Side-chain edits in a nanobody directed at a Bacillaceae DUF1878 family protein

A proline in a loop between helices marks the nanobody's site on this DUF1878 family protein from Bacillaceae, with acidic residues on one flank and adjacent arginines on the other. All structures and binding outcomes here were predicted by computation, and none was measured.

Target: MDEEWRERIERLEFHQKLLMELIEEKHPFYRLIIKRKITEKEMSKLYSLCAVLERKLAEERKQGMVYHGELLDEFIGELNPKLNPEETIMALKKQGLYIDLVTVLQDRIRERRIGGND

Starting nanobody: QVQLVETGGGSVQAGDSLTLSCAASERPLSEYNIGWYRQVPGKEREPVAALRGIRDTANYADSVEGRFTISRDNAKNTMYLRMSSLKPEDTAVYYCAAVPKSDTSFVMKYWGQGTQVTVSS

Modelled complex:
Amino acid sequence: MDEEWRERIERLEFHQKLLMELIEEKHPFYRLIIKRKITEKEMSKLYSLCAVLERKLAEERKQGMVYHGELLDEFIGELNPKLNPEETIMALKKQGLYIDLVTVLQDRIRERRIGGND
Amino acid sequence: QVQLVETGGGSVQAGDSLTLSCAASERPLSEYNIGWYRQVPGKEREPVAALRGIRDTANYADSVEGRFTISRDNAKNTMYLRMSSLKPEDTAVYYCAAVPKSDTSFVMKYWGQGTQVTVSS
């Protein structure tokens, strides 16, 4: 019984490896999710976070704000610990998800890198 | 640079609670994003909990959410991992880790030596 489950898991993991090699670079966010072993529940929380931040971005734009620096800090704080913030932002952007939000977040990271803030 | 030392590991039974401490020196922990990781021999080190951002938002891996709590005491320059309802699968070496909040790579750079937690069924 333990041997049967072990063999089934090993076969699934092998097939997953082959599928990852067959996937072209069109879905870098899904590749990241698989690589970091993000569960469906964890992925749903990430989508909810992004949706909340998109609404905040829209509200800030209505008020004439252009900087949006606190959105990055909220993303960093709320992001699942299995995920790197910059890697996740880049993967979402390259896969065409939450484009307006992740472009703003990426710009804030680049500005911190150039300015040496904090 | 910041130096980290874990304490509080040990052997307990399933269902017990245990609190790990990570004392920091040389720099204030408030300047860092911080986290706890664990490693079972033969497997990759995995993240367990993190306290990140200006607001120090706590976040957890699903496997420990609701059972573990990360916190920081700035006056003692110490971070904690309170573990409750421990399970045998929580058996691992636990590491505290830190990276400056200003670091744009977001990759943990400073690590403690690790402390063993063993949970018997």
């Amino acid at each position: 019984m333990d041997e049967e489950w072990r063999e089934r898991i090993e076969r699934l993991e092998f097939h997953q490896k082959l599928l990852m090699e067959l996937i072209e670079e069109k879905h870098p966010f899904y590749r990241l999710i698989i690589k970091r072993k993000i569960t469906e529940k964890e992925m749903s929380k990430l989508y909810s976070l992004c949706a909340v931040l998109e609404r905040k971005l829209a509200e800030e734009r209505k008020q004439g704000m252009v900087y949006h620096g606190e959105l990055l800090d909220e993303f960093i704080g709320e992001l699942n610990p299995k995920l790197n913030p910059e890697e996740t932002i880049m993967a979402l952007k390259k896969q065409g998800l939450y484009i307006d939000l992740v472009t703003v977040l990426q710009d804030r990271i680049r500005e911190r890198r150039i300015g040496g803030n904090d | 640079q910041v130096q980290l030392v874990e304490t509080g590991g040990g052997s307990v039974q399933a269902g017990d609670s245990l609190t790990l401490s990570c004392a920091a020196s040389e720099r204030p922990l408030s300047e860092y994003n911080i986290g706890w990781y664990r490693q079972v021999p033969g497997k990759e080190r995995e993240p367990v909990a993190a306290l990140r951002g200006i607001r120090d938002t706590a976040n957890y891996a699903d496997s420990v959410e609701g059972r573990f709590t990360i916190s920081r005491d700035n006056a003692k320059n110490t971070m904690y991992l309170r573990m409750s309802s421990l399970k045998p699968e929580d058996t691992a070496v636990y590491y505290c880790a830190a990276v400056p909040k200003s670091d744009t790579s977001f990759v943990m750079k400073y690590w403690g030596q690790g402390t063993q937690v063993t949970v018997s069924s």

Numbering is sequential along each chain and follows no antibody scheme. Every edit was made in the nanobody, on the best design so far, called the reference.

Design 1. T104I altered a CDR3 threonine that lay against target Arg112 and Arg113 and hydrogen-bonded to Arg113 through both side chain and backbone. Under this edit, predicted affinity moved sharply downward. No reliable binding mode emerged, perhaps because isoleucine keeps threonine's branching but lacks its hydroxyl.

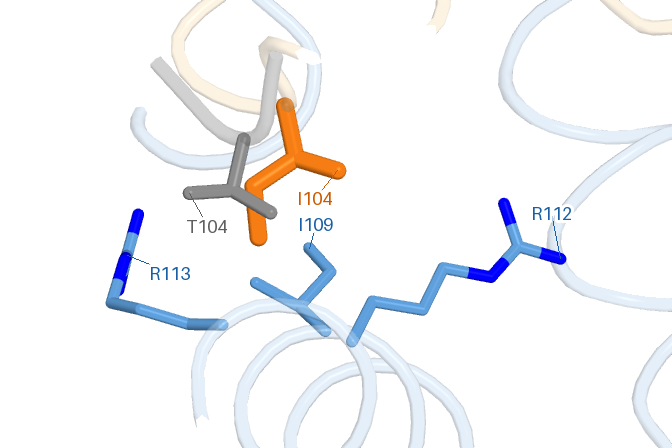
T104I near target Ile109, Arg112 and Arg113, with the old side chain gray, the new one orange and target residues blue. Here and below, any dashes link polar atoms that lie close in one sampled model; the text goes by what most predictions agree on, which may be fewer bonds.

Design 2. R52E/G53A changed CDR2, where Arg52 hydrogen-bonded to the backbone of target Ile76 and Leu79, and Gly53 grazed Asp73 and Ile76. Predicted binding went down steeply, leaving the nanobody's placement uncertain. Glutamate cannot donate hydrogen bonds to carbonyls and might be repelled by this acidic stretch, although the alanine may also have contributed.

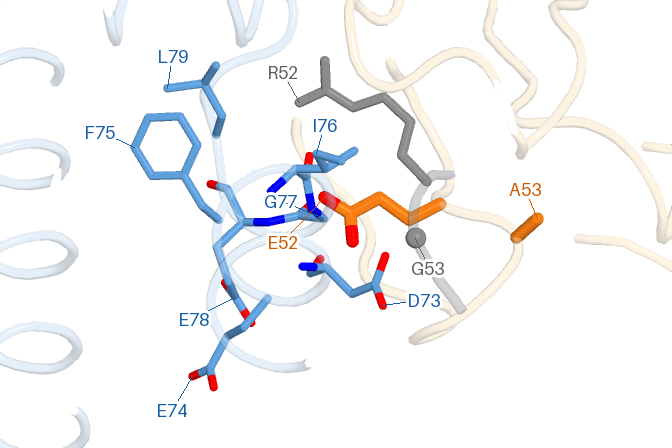
R52E/G53A laid onto the earlier design's pose, beside target residues Asp73 to Leu79.

Design 3. S102R/T104V replaced CDR3 Ser102, which brushed target Asp118, and Thr104, the partner of Arg113. The result was a predicted loss relative to the reference. The complex was not modelled with confidence. Valine lacks the hydroxyl and the added arginine might repel the target's arginines, but these effects were not separated.

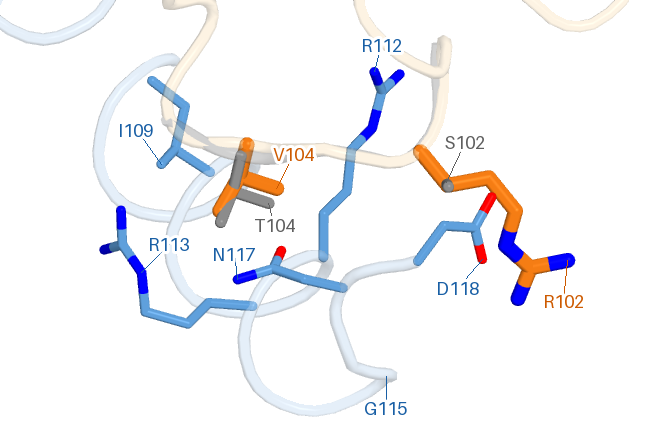
S102R/T104V near target Arg112, Arg113 and Asp118.

Design 4. R52N shortened the side chain that bonded to the backbone of target Ile76 and Leu79. Modelled affinity fell greatly, and no dependable pose was found. Asparagine can donate hydrogen bonds, so arginine's reach or positive charge was probably important too.

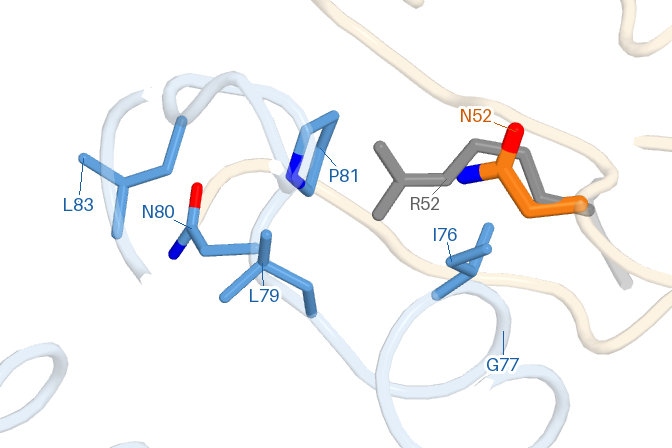
R52N near target Ile76, Leu79, Asn80 and Leu83.

Design 5. F106W enlarged the CDR3 aromatic residue resting on target Ile76, Pro85, Glu86 and Ile109. Predicted binding went up, and this design became the reference. Tryptophan met the same residues, and its broader ring may have covered the largely nonpolar patch more fully.

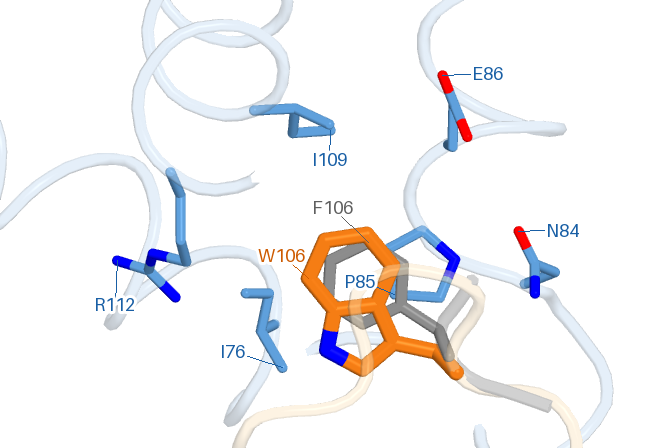
F106W among target Ile76, Pro85, Glu86 and Ile109.

Design 6. N59Y/T104I removed both CDR2 Asn59, which touched target Glu78 and hydrogen-bonded to the backbone of Gly77 and Glu78, and Thr104 beside Arg113. The computed result was a large loss against the reference, with no trustworthy pose. T104I had been damaging alone, so the tyrosine's share was unclear.

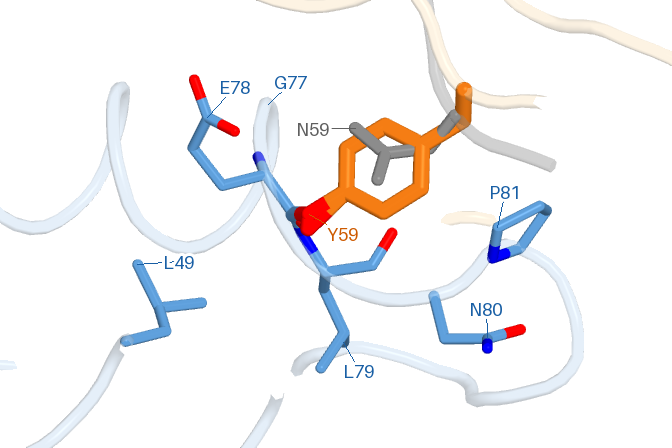
N59Y near target Gly77, Glu78 and Pro81.

Design 7. N59V changed only the asparagine bonded to the backbone of target Gly77 and Glu78. Under this edit, expected affinity dropped sharply. The nanobody could not be placed reliably, suggesting that this reference depended on hydrogen bonds that valine's side chain cannot make.

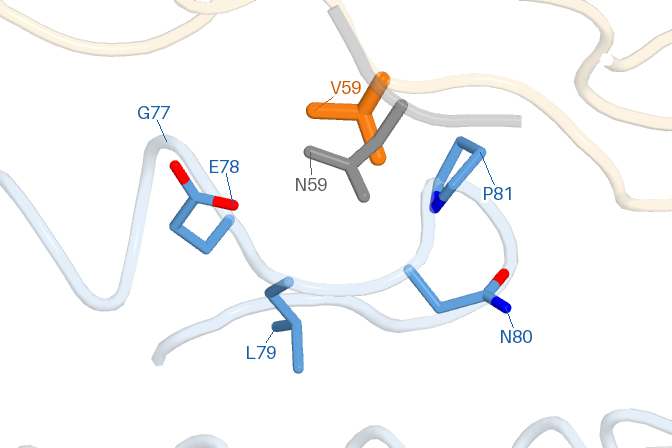
N59V beside target residues Gly77 to Pro81.

Design 8. I54T/T104V/S105N replaced CDR2 Ile54, which leaned on target Asp73, Thr104 at Arg113, and CDR3 Ser105, whose backbone bonded to Asn84. Predicted binding went far down, and the docking was ambiguous. Loss of the Thr104 hydroxyl was a plausible cause, though no edit was isolated.

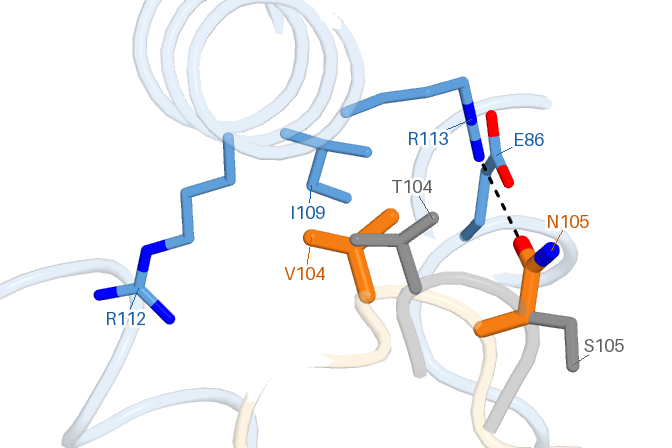
T104V and S105N near target Glu86, Ile109, Arg112 and Arg113.

Design 9. N59L put a nonpolar side chain of similar size in place of the amide bonded to the backbone of target Gly77 and Glu78. The prediction was a heavy loss relative to the reference. No convincing complex formed, again suggesting that the amide mattered in this background.

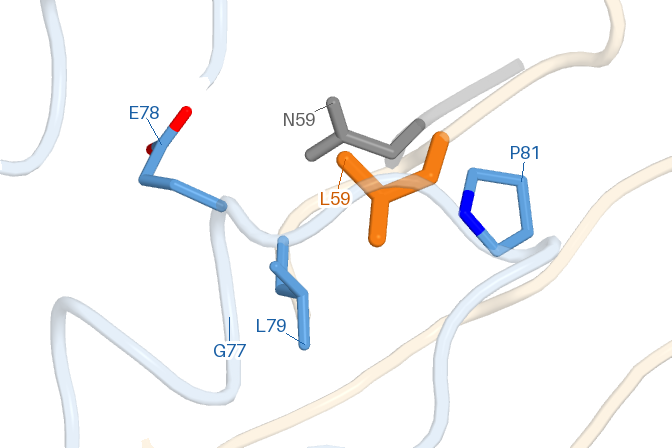
N59L near target Gly77, Glu78 and Pro81.

Design 10. T104F introduced an aromatic ring where threonine met target Arg112 and Arg113. Computed affinity moved far downward, and the binding mode was unresolved. Rings can stack on arginine, but any such benefit apparently failed to replace a small hydrogen-bonding side chain.

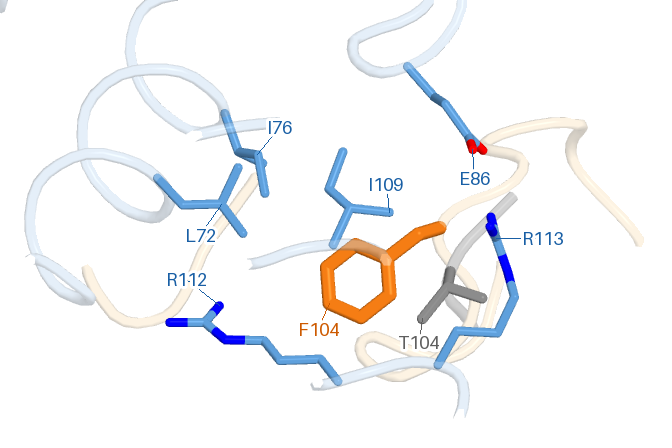
T104F near target Ile109, Arg112 and Arg113.

Design 11. R55I removed a CDR2 arginine that formed a salt bridge with target Glu70 in the reference. Predicted binding went down. Isoleucine made no lasting contact with the target, probably lacking the length and charge to engage the acidic helix.

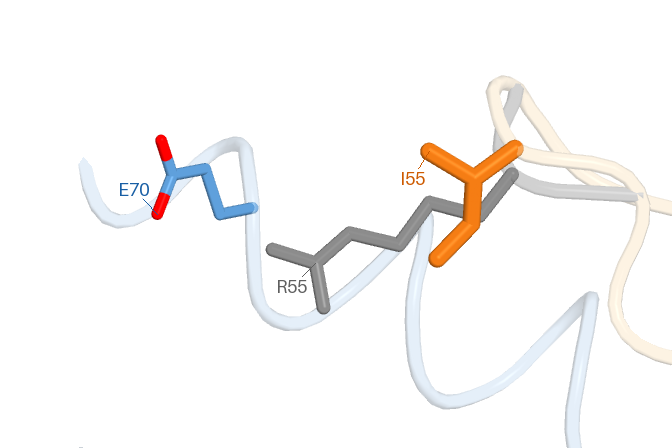
R55I with target Glu70.

Design 12. N59H/T104L exchanged Asn59, bonded to the backbone of target Gly77 and Glu78, and Thr104, bonded to Arg113. The modelled result was a large loss against the reference, without a credible pose. Another nonpolar residue at 104 could have been enough to explain it, leaving histidine's effect unknown.

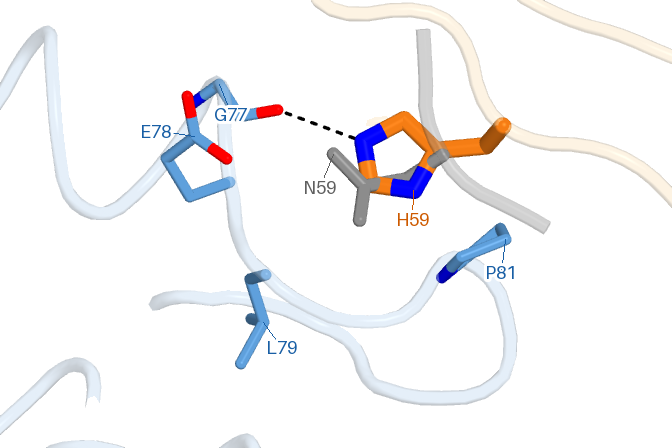
N59H near target Gly77, Glu78 and Pro81.

Design 13. I54H/T57N changed CDR2 Ile54, in contact with target Asp73, and Thr57, which lay on Gly77 and Glu78. Under these edits, predicted affinity moved upward, and both were carried forward. His54 only skimmed target Asp73, Arg112 and Asp118, while Asn57 stayed on Gly77 and gained a hydrogen bond to Glu78. Polar side chains may suit this acidic surface, though neither edit was tested alone.

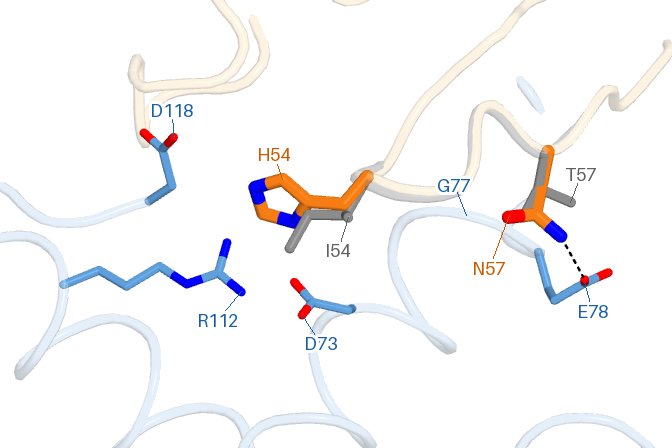
I54H/T57N near target Asp73, Gly77, Glu78, Arg112 and Asp118.

Design 14. H54K/S105T/W106F altered His54, lightly touching target Asp73, Ser105, backbone-bonded to Asn84, and Trp106 on the patch around Pro85. Predicted binding stayed about level, and the reference was retained. Lys54 rested on Asp73, Thr105 and Phe106 preserved their predecessors' contacts, and nanobody Ala50 met target Pro81. Gains elsewhere may have offset the smaller ring.

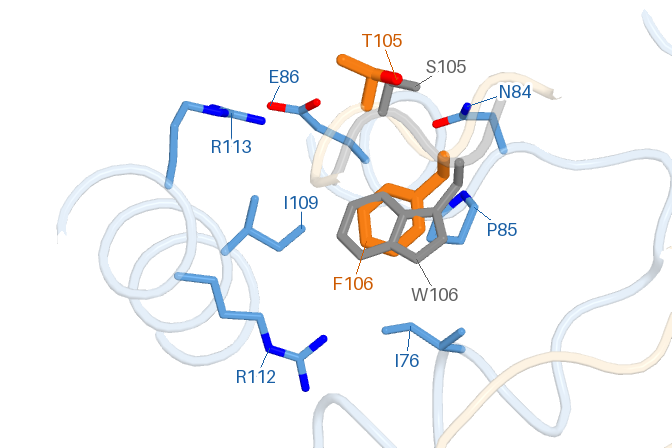
S105T and W106F near target Ile76, Asn84, Pro85 and Ile109.

Design 15. T104I, now in the reference containing His54, Asn57 and Trp106, again removed the threonine that touched target Arg112 and bonded to Arg113. The result was a large predicted loss. Isoleucine still touched Arg113, but the hydrogen bonds and the Arg112 contact were gone, supporting the inference that the hydroxyl helped hold CDR3 in place.

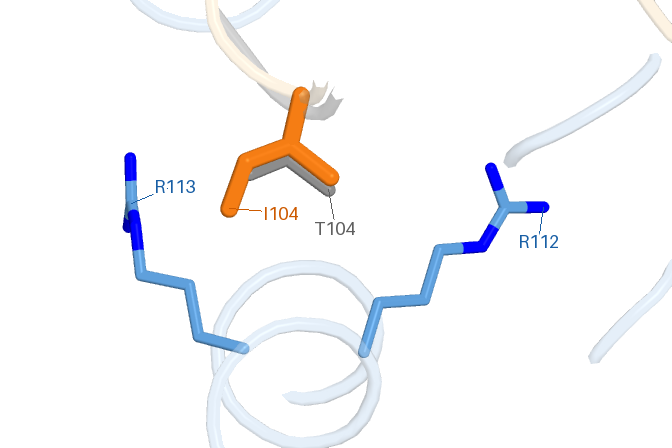
T104I beside target Arg112 and Arg113.

Design 16. I34L changed a CDR1 residue that had no persistent target contact. Under this edit, modelled affinity rose, and the design became the reference. Leu34 also stayed off the target, but nanobody Ala50 now touched target Pro81 and the Trp106 backbone bonded to target Asn84. Altered packing within the nanobody may have repositioned its loops.

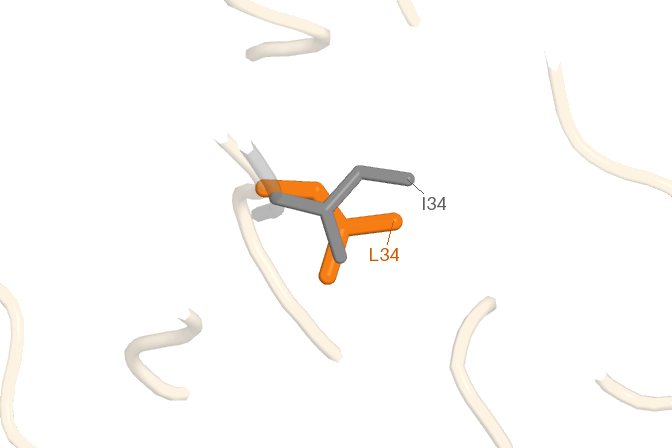
I34L, with no target residue close enough to be drawn.

Design 17. N33D/N59V/P100H replaced CDR1 Asn33 and CDR3 Pro100, neither in steady contact with the target, and Asn59, which by now only rested on target Glu78. Predicted binding went up, and all these edits were kept. Asp33 and His100 remained out of steady contact, while Val59 lay against Glu78 and Pro81. Nanobody Arg55 met target Glu74, and Asn57 left Gly77. Valine may have been acceptable here, unlike in design 7, because Asn59 had already lost its backbone bonds. The contacts did not reveal which edit brought the gain.

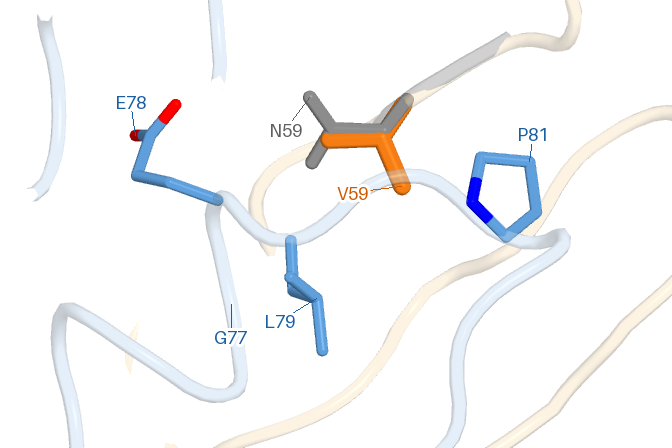
N59V near target Gly77, Glu78 and Pro81.

Design 17 was the best overall, carrying N33D/I34L/I54H/T57N/N59V/P100H/F106W. It had a confidently modelled interface and was predicted to bind far better than the starting nanobody.

Final nanobody: QVQLVETGGGSVQAGDSLTLSCAASERPLSEYDLGWYRQVPGKEREPVAALRGHRDNAVYADSVEGRFTISRDNAKNTMYLRMSSLKPEDTAVYYCAAVHKSDTSWVMKYWGQGTQVTVSS

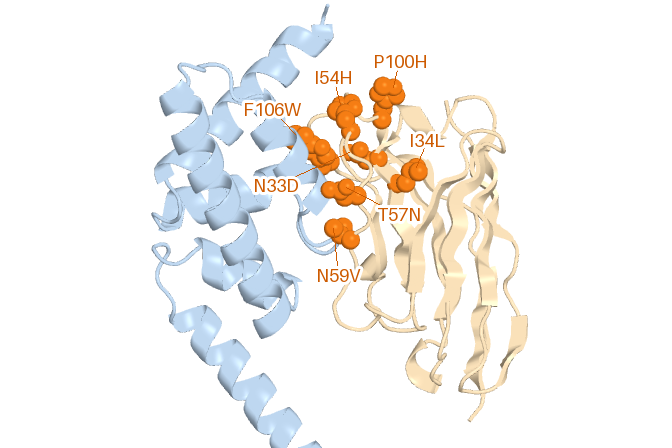
The final complex, with the target pale blue, the nanobody pale orange and side chains differing from the start as orange spheres.

The predictions favored a binder with threonine at 104, small and able to hydrogen-bond to target Arg113, and a large aromatic at 106, preferably tryptophan, over target Ile76, Pro85 and Ile109. They also favored arginine at 52, which in the final model reached the backbone of target Leu79, Asn80 and Leu83. Along the target's acidic helix, the preferred residues were arginine at 55 and the polar pair His54 and Asn57. Leucine at 34 appeared to help indirectly. The framework supplied further contacts that no edit tested, with Pro47 on target Pro81 and Lys82, and Asp62 and Glu65 forming salt bridges to target Lys41 and Lys45, respectively.

The predictions disfavored nonpolar residues at 104, shorter or acidic residues at 52, and isoleucine at 55. Position 59 depended on its surroundings: nonpolar replacements fared poorly while asparagine bonded to the target backbone, and valine was accommodated only later, alongside other edits, once those bonds were absent.